# Recognition of a GCN5-related N-acetyltransferase by a nanobody

A lysine on one of the target's helices was the most distinctive residue of this site, which also took in a second helix, a strand and two glycine-rich loops. The target was a GCN5-related N-acetyltransferase from the Terrabacteria group, and the binder was a nanobody. All structures and binding outcomes described here came from computational prediction rather than measurement.

Target sequence: MASNAVSIAEAHFNPEVAWFRAIYAGDVPVGFLMLEDNVARQEYFLWRFMISEQYQGRGYGRKALELFFAHVKTRPGADAVETSCVPAKGGPGPFYEKMGFVYTGKEEDGELVMRREL

Starting nanobody: QVKLEESGGGLVQAGGSLRLSCAASGSSASSYDTGWFRQAPGKEREFVADIIGRSGSTYYADSVKGRFTIYRDNYKNTVYLQMNSLKPEDTAVYYCNADRGASGRSYWGQGTQVTVSS

Modelled complex:
Amino acid sequence: MASNAVSIAEAHFNPEVAWFRAIYAGDVPVGFLMLEDNVARQEYFLWRFMISEQYQGRGYGRKALELFFAHVKTRPGADAVETSCVPAKGGPGPFYEKMGFVYTGKEEDGELVMRREL
Amino acid sequence: QVKLEESGGGLVQAGGSLRLSCAASGSSASSYDTGWFRQAPGKEREFVADIIGRSGSTYYADSVKGRFTIYRDNYKNTVYLQMNSLKPEDTAVYYCNADRGASGRSYWGQGTQVTVSS
Repeated sequence: MASNAVSIAEAHFNPEVAWFRAIYAGDVPVGFLMLEDNVARQEYFLWRFMISEQYQGRGYGRKALELFFAHVKTRPGADAVETSCVPAKGGPGPFYEKMGFVYTGKEEDGELVMRREL
Repeated sequence: QVKLEESGGGLVQAGGSLRLSCAASGSSASSYDTGWFRQAPGKEREFVADIIGRSGSTYYADSVKGRFTIYRDNYKNTVYLQMNSLKPEDTAVYYCNADRGASGRSYWGQGTQVTVSS
């Protein structure tokens, strides 16, 4: 059964270090992610990750991040990927923790930085 | 708005078992990824187990695999954590968490104490 397969498909956008992808469940676009793909500094940062509200609660976010981690692991010197979130109650921090991100103790522009080993 | 109520904590000897319950109100438990986190005194909160909303797929931290089982009863709108072969290291306040697996809102219970004596 492949009806619920999740994939990441390219939705091109041209900033020099930005990597953008639509997230699909089968043929249905369900979300979007954006990576800072800084090969020169070997720094990899998940800038944006979103699953459309009507598709949440179905495991698509987890599957999309698993594919994302596999991609980042192919990048030069990629030992980890970082992200950040607002520390507000009810934010996405718990989801990122379930995915293996750990708070680093650093704060940038009002957001707490998290890091996941690859 | 989802409200979560944990129960089932208590004092147990090492090697024993407990079952935690997380009863949800305000929305169906199958609409959220429901999971457990724990926090021991002086330690950071850590992920324990998760069950995906509609699919029912389960995920566990390495430290509890094979000992803990998460499952859901949709009729009772309740998620359970069966904890077997308990160790003193499992001593913590256990929190139930509901989220939609991405950028959606996250909800927390108030916590239930688990104490494992040697």

Residues were numbered sequentially along each chain, not by an antibody scheme. At the start, target K98 formed salt bridges with binder D50 and D99 and a hydrogen bond with binder N97, while binder F37 and F47 lay against it. Every mutation was made in the nanobody, and each variant was compared with the reference, the best design up to that point.

## 1. S31D and D33N

The S31D/D33N variant was predicted to lose much of its affinity. In CDR1, both original residues had grazed target G57, and D33 also target K98. The variant could not be placed reliably on the target, and neither mutation could be singled out.

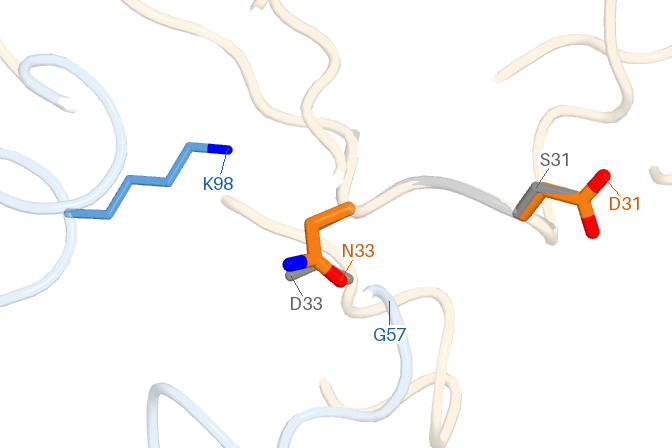
S31D and D33N overlaid on the reference pose near target G57 and K98, with old side chains gray, new ones orange and target residues blue. Each close-up shows one of several predicted models, with close polar atoms joined by dashes; the text follows the consensus of the predictions, so the two can differ.

## 2. D33S

Once D33S was made, the modelled interaction was severely undermined, leaving no dependable binding mode. D33 touched the target only lightly, so its charge near target K98, or a role in shaping the binder, may have mattered more than direct contact.

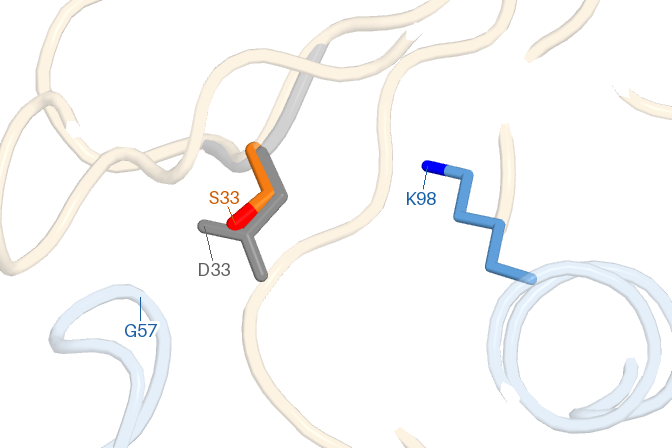
D33S overlaid on the reference pose, with target G57 and K98.

## 3. D33N and R105K

When introduced together, D33N and R105K greatly impaired predicted binding, and no reliable complex emerged. R105, in CDR3, had only brushed target G90, and lysine retained its charge. Neutralizing D33 was the likelier cause, given D33S, although this pair could not establish it.

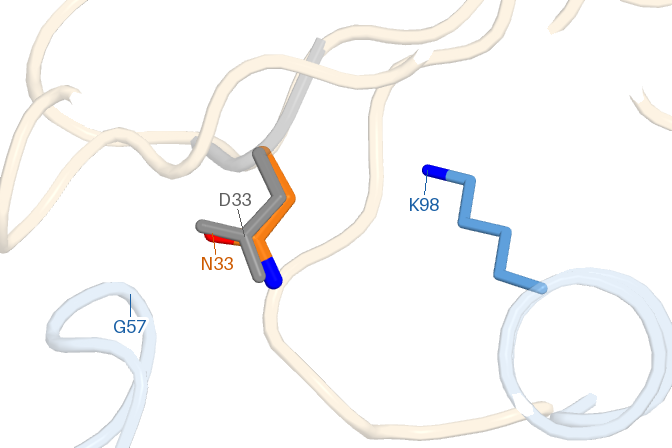
D33N overlaid on the reference pose, with target G57 and K98.

## 4. D50S

Predicted binding under D50S was sharply impaired. In CDR2, D50 had formed salt bridges with both target R62 and K98. A short, neutral serine could replace neither, which probably explained why the model found no convincing placement.

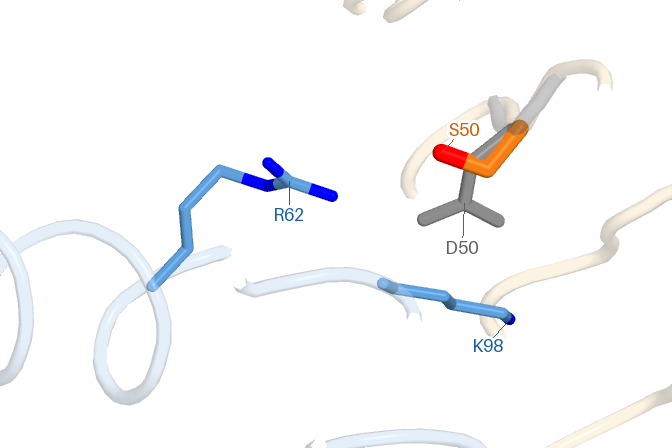
D50S overlaid on the reference pose, with target R62 and K98.

## 5. R54G and S55T

For the binder carrying R54G and S55T, the predicted association was favored, and this variant became the reference. R54, in CDR2, had rested against target R58, bringing two positive charges together. Glycine removed that pairing while keeping the backbone hydrogen bond to target G57.

T55 made slight contact with target R58, where serine had made no lasting contact, and binder N97 settled against target P94. Relief of repulsion was a plausible explanation, but neither mutation was tested alone.

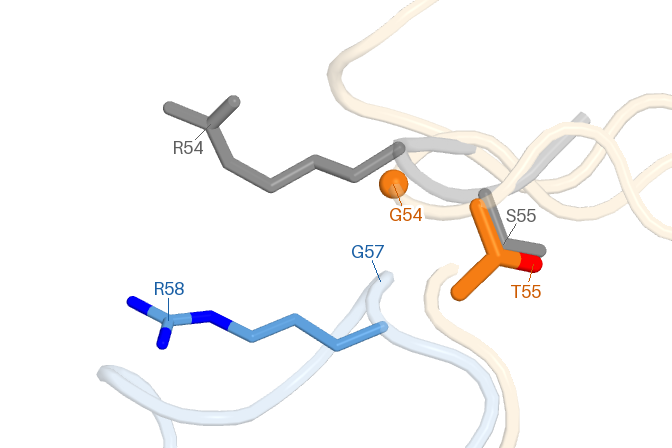
R54G and S55T with target G57 and R58.

## 6. S103F and S106R

The S103F/S106R variant suffered a large loss of predicted affinity and had no trustworthy pose. In CDR3, S103 had skimmed target F49, M50, I51 and Q56, while S106 had hydrogen-bonded to the backbone of target G90 and G91. Either larger side chain might have crowded this close approach.

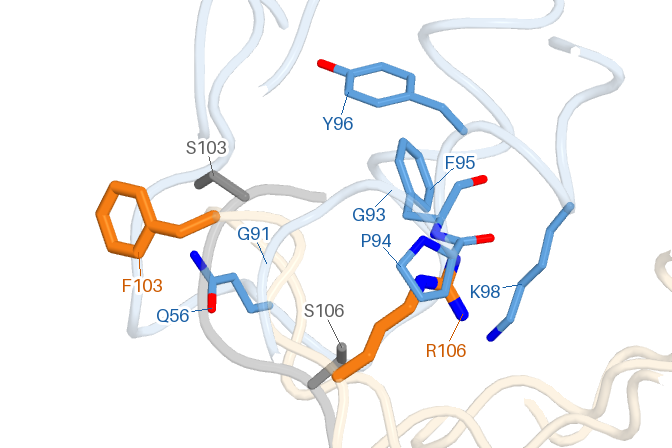
S103F and S106R overlaid on the reference pose, with target Q56, G91, G93, P94, F95, Y96 and K98.

## 7. G101S and G104P

Once G101S and G104P were made, the computed interaction was badly weakened and its geometry became uncertain. G101 had lain lightly against target G61, R62 and F95, and G104 against target G90, G91 and P92. Replacing both glycines may have cost CDR3 space or backbone freedom.

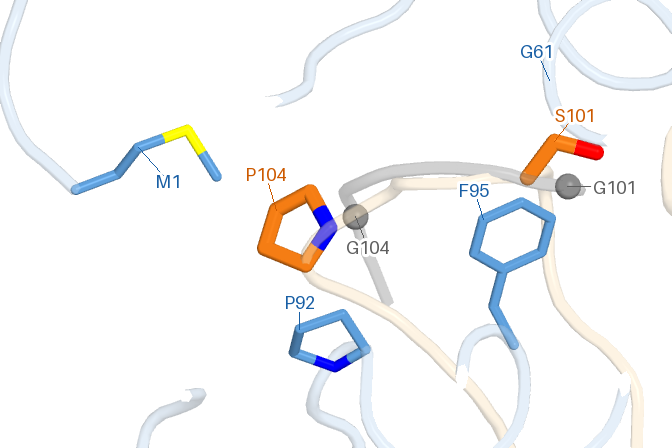
G101S and G104P with target M1, G61, P92 and F95.

## 8. D50F and T55F

When introduced into this binder, D50F and T55F strongly impaired predicted binding, with no credible complex. Phenylalanine could not reproduce the salt bridges from D50 to target R62 and K98, whereas T55 had merely grazed target R58. Losing the acid may have sufficed, as with D50S.

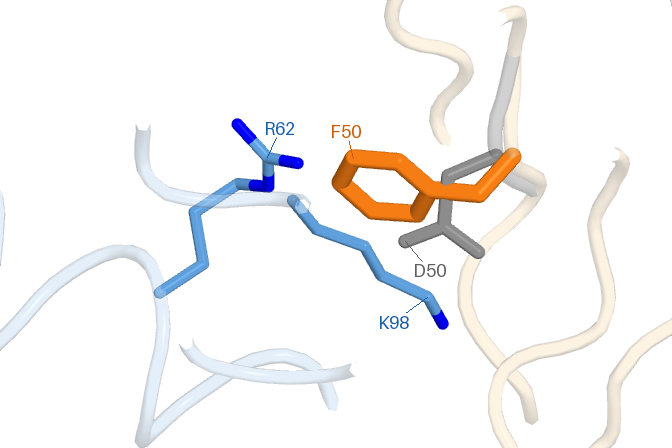
D50F overlaid on the reference pose, with target R62 and K98.

## 9. I52G and R105V

Predicted binding under I52G and R105V was improved, and both were carried into the new reference. I52, in CDR2, had brushed target G57, R58 and G59, but glycine made no persistent contact. V105 skimmed target G90 as arginine had, and binder D50 lost its salt bridge to target R62.

These contacts did not explain the gain. Less bulk or less positive charge beside a basic site may have helped, but the two contributions were not separated.

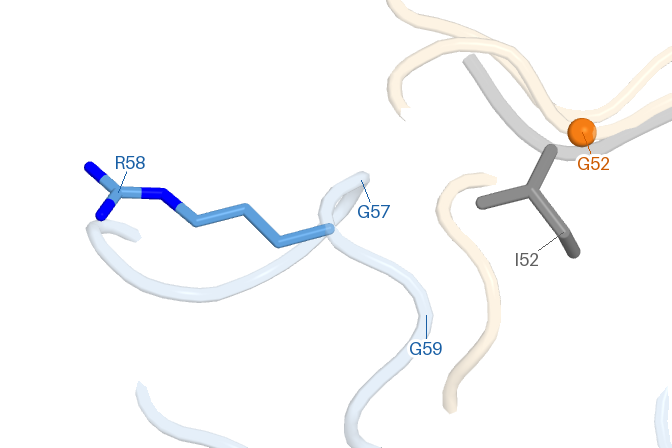
I52G with target G57, R58 and G59.

## 10. D50E

For the binder carrying D50E, the predicted association was disfavored relative to the reference. Glutamate kept the salt bridge to target K98 and restored the one to target R62. In CDR3, however, A102 exchanged target Q56 for F49, and S103 lost both its hydrogen bond to the target F49 backbone and its contact with target Y96. The longer acid may have shifted the fit enough to outweigh an extra ion pair.

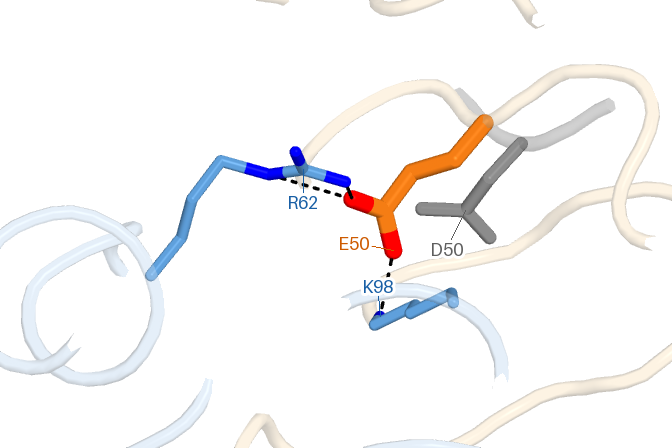
D50E with target R62 and K98.

## 11. G104P

The G104P variant lost predicted affinity. Proline kept glycine's light contacts with target G90, G91 and P92 and also reached target Q56. Binder D50 regained target R62, and binder A102 traded target Q56 for F49 and F95, but hydrogen bonds from binder G54 and S103 to the target backbone disappeared.

The rigid ring probably disturbed the seating of CDR3. The milder loss than in variant 7 suggested that G101S had contributed there, although the references differed.

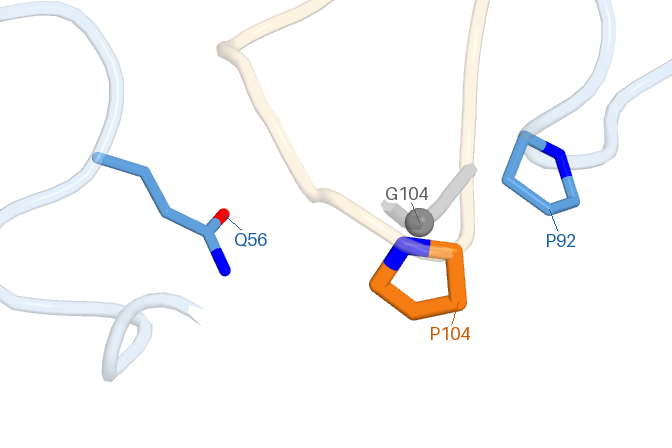
G104P with target Q56 and P92.

## 12. D33P and R100T

Once D33P and R100T were made, the modelled interaction was deeply undermined and no secure pose remained. R100, in CDR3, had hydrogen-bonded to the backbone of target E53 and G57 and lain along target Q56. Threonine lacked that reach, but the acid near target K98 was also gone, so the cost of R100T itself stayed unknown.

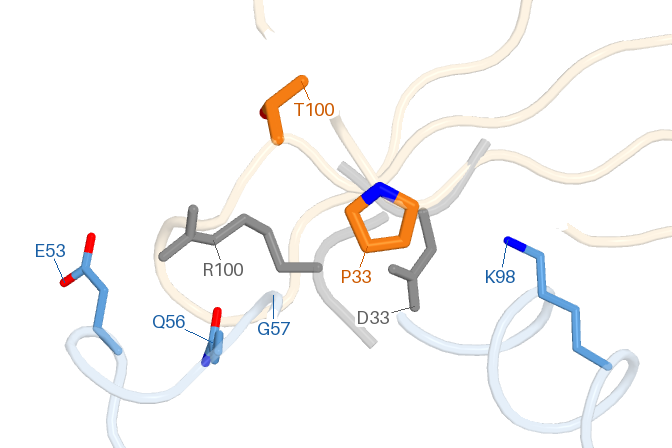
D33P and R100T overlaid on the reference pose, with target E53, Q56, G57 and K98.

## 13. S31R and S103A

When introduced together, S31R and S103A severely impaired predicted binding, leaving the placement in doubt. S103 had touched target Y96 and hydrogen-bonded to the target F49 backbone, and alanine lacked its hydroxyl. S31 had only grazed target G57. Either mutation could have been responsible.

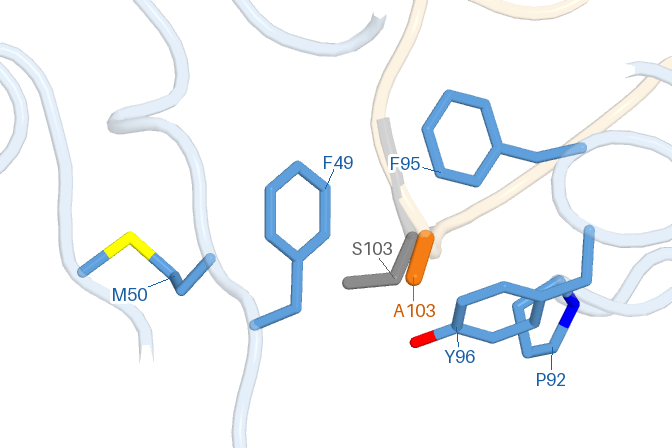
S103A with target F49, M50, P92, F95 and Y96.

## 14. G53S and G101R

Predicted binding under G53S and G101R was greatly impaired, without a reliable binding mode. G53, in CDR2, had brushed target G57, and G101 had sat beside target G61, R62 and F95. Arginine there might have brought both crowding and repulsion, though G53S could not be excluded.

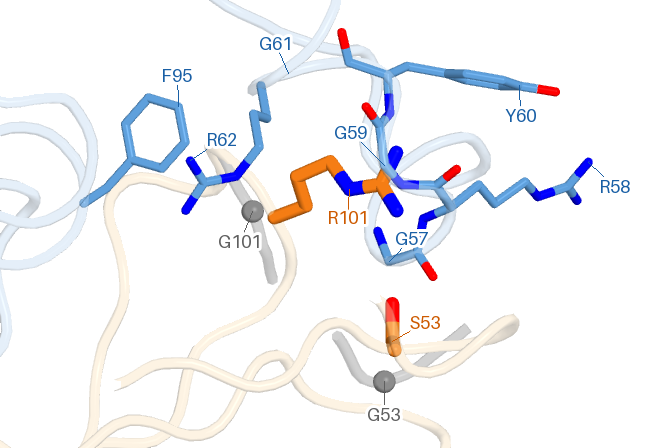
G53S and G101R overlaid on the reference pose, with target G57, R58, G59, Y60, G61, R62 and F95.

## 15. S31R

For the binder carrying S31R alone, the predicted association was strongly disfavored, and the model could not settle on a complex. This mutation could therefore account for variant 13 without S103A. The faint contact of S31 with target G57 did not explain the loss, though added positive charge may have suited this basic site poorly.

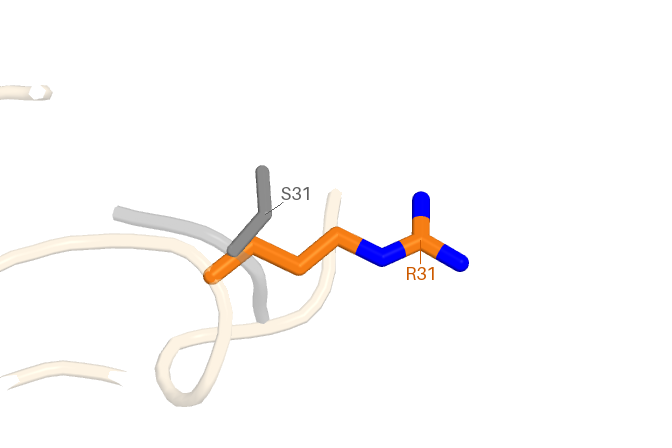
S31R, with no target residue close enough to be drawn.

## 16. G104D and V105E

The G104D/V105E variant roughly kept its predicted affinity, and the reference was unchanged. Both acids stayed in light contact with the target G90 loop and formed no salt bridges. Binder D33 and N97 gained hydrogen bonds to target K98 and binder D50 regained target R62, while binder G54 lost its bond to target G57. Glycine was evidently not indispensable at binder position 104.

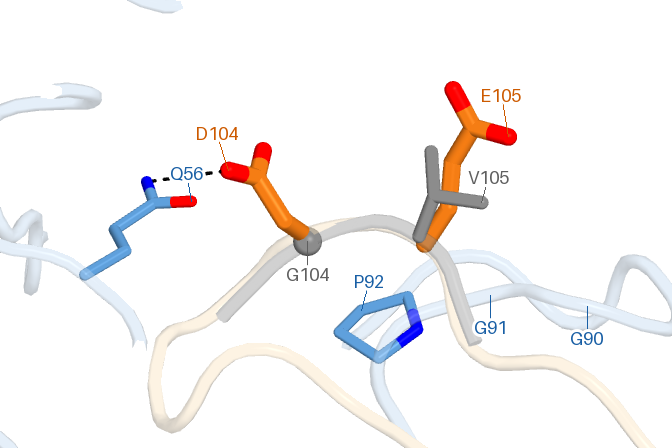
G104D and V105E with target Q56, G90, G91 and P92.

## 17. S31Q

Once S31Q was made, the predicted interaction was strengthened, and the mutation was retained. Like serine, glutamine only skimmed target G57. Elsewhere, binder D33 and N97 gained hydrogen bonds to target K98, binder D99 came against target F95, and binder S103 lost its bond to the target F49 backbone. The benefit appeared indirect, and the contrast with arginine suggested that length was acceptable here in a neutral side chain.

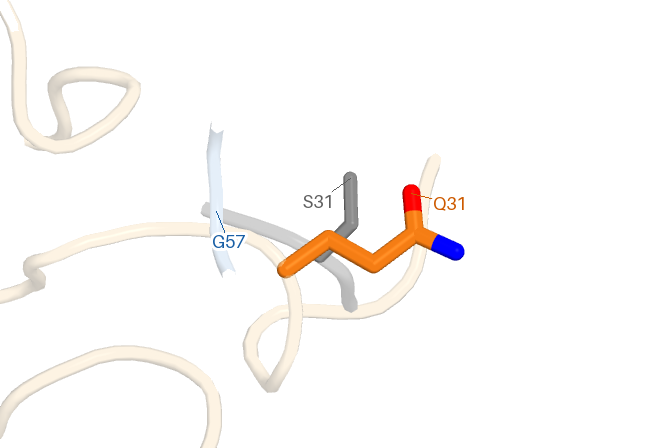
S31Q with target G57.

## What the predictions favored

The best design was variant 17, carrying S31Q, I52G, R54G, S55T and R105V. Its predicted binding was far better than that of the starting nanobody, although the modelled interface was only moderately confident.

Final nanobody: QVKLEESGGGLVQAGGSLRLSCAASGSSASQYDTGWFRQAPGKEREFVADIGGGTGSTYYADSVKGRFTIYRDNYKNTVYLQMNSLKPEDTAVYYCNADRGASGVSYWGQGTQVTVSS

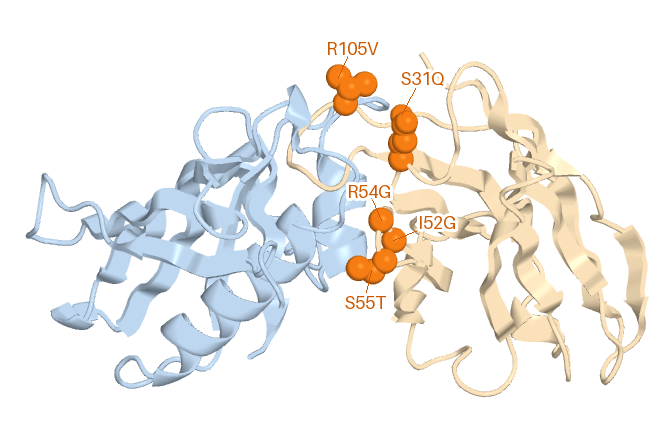
The final complex, with the target pale blue, the binder pale orange and side chains that differ from the start as orange spheres.

The predictions favored acids around target K98. Aspartate suited binder position 50, bridging target R62 and K98 in the final model and outperforming glutamate. Every variant lacking binder D33 fared much worse, and binder D99 supplied another salt bridge. Binder F37, F47, Y59 and W108 provided aromatic packing, and binder R45 paired with target E97, though none of these five, nor D99, was varied.

Along the target's loops, the modelled interface relied on backbone hydrogen bonds from binder G54, R100 and S106. Retaining R100 and small residues at binder positions 53, 101, 103 and 106 appeared prudent, on the evidence of paired mutations only. The predictions favored neutral glutamine at binder position 31 and designs without the arginines at 54 and 105. They disfavored arginine at 31, proline at 104, and any loss of the acids at 33 and 50.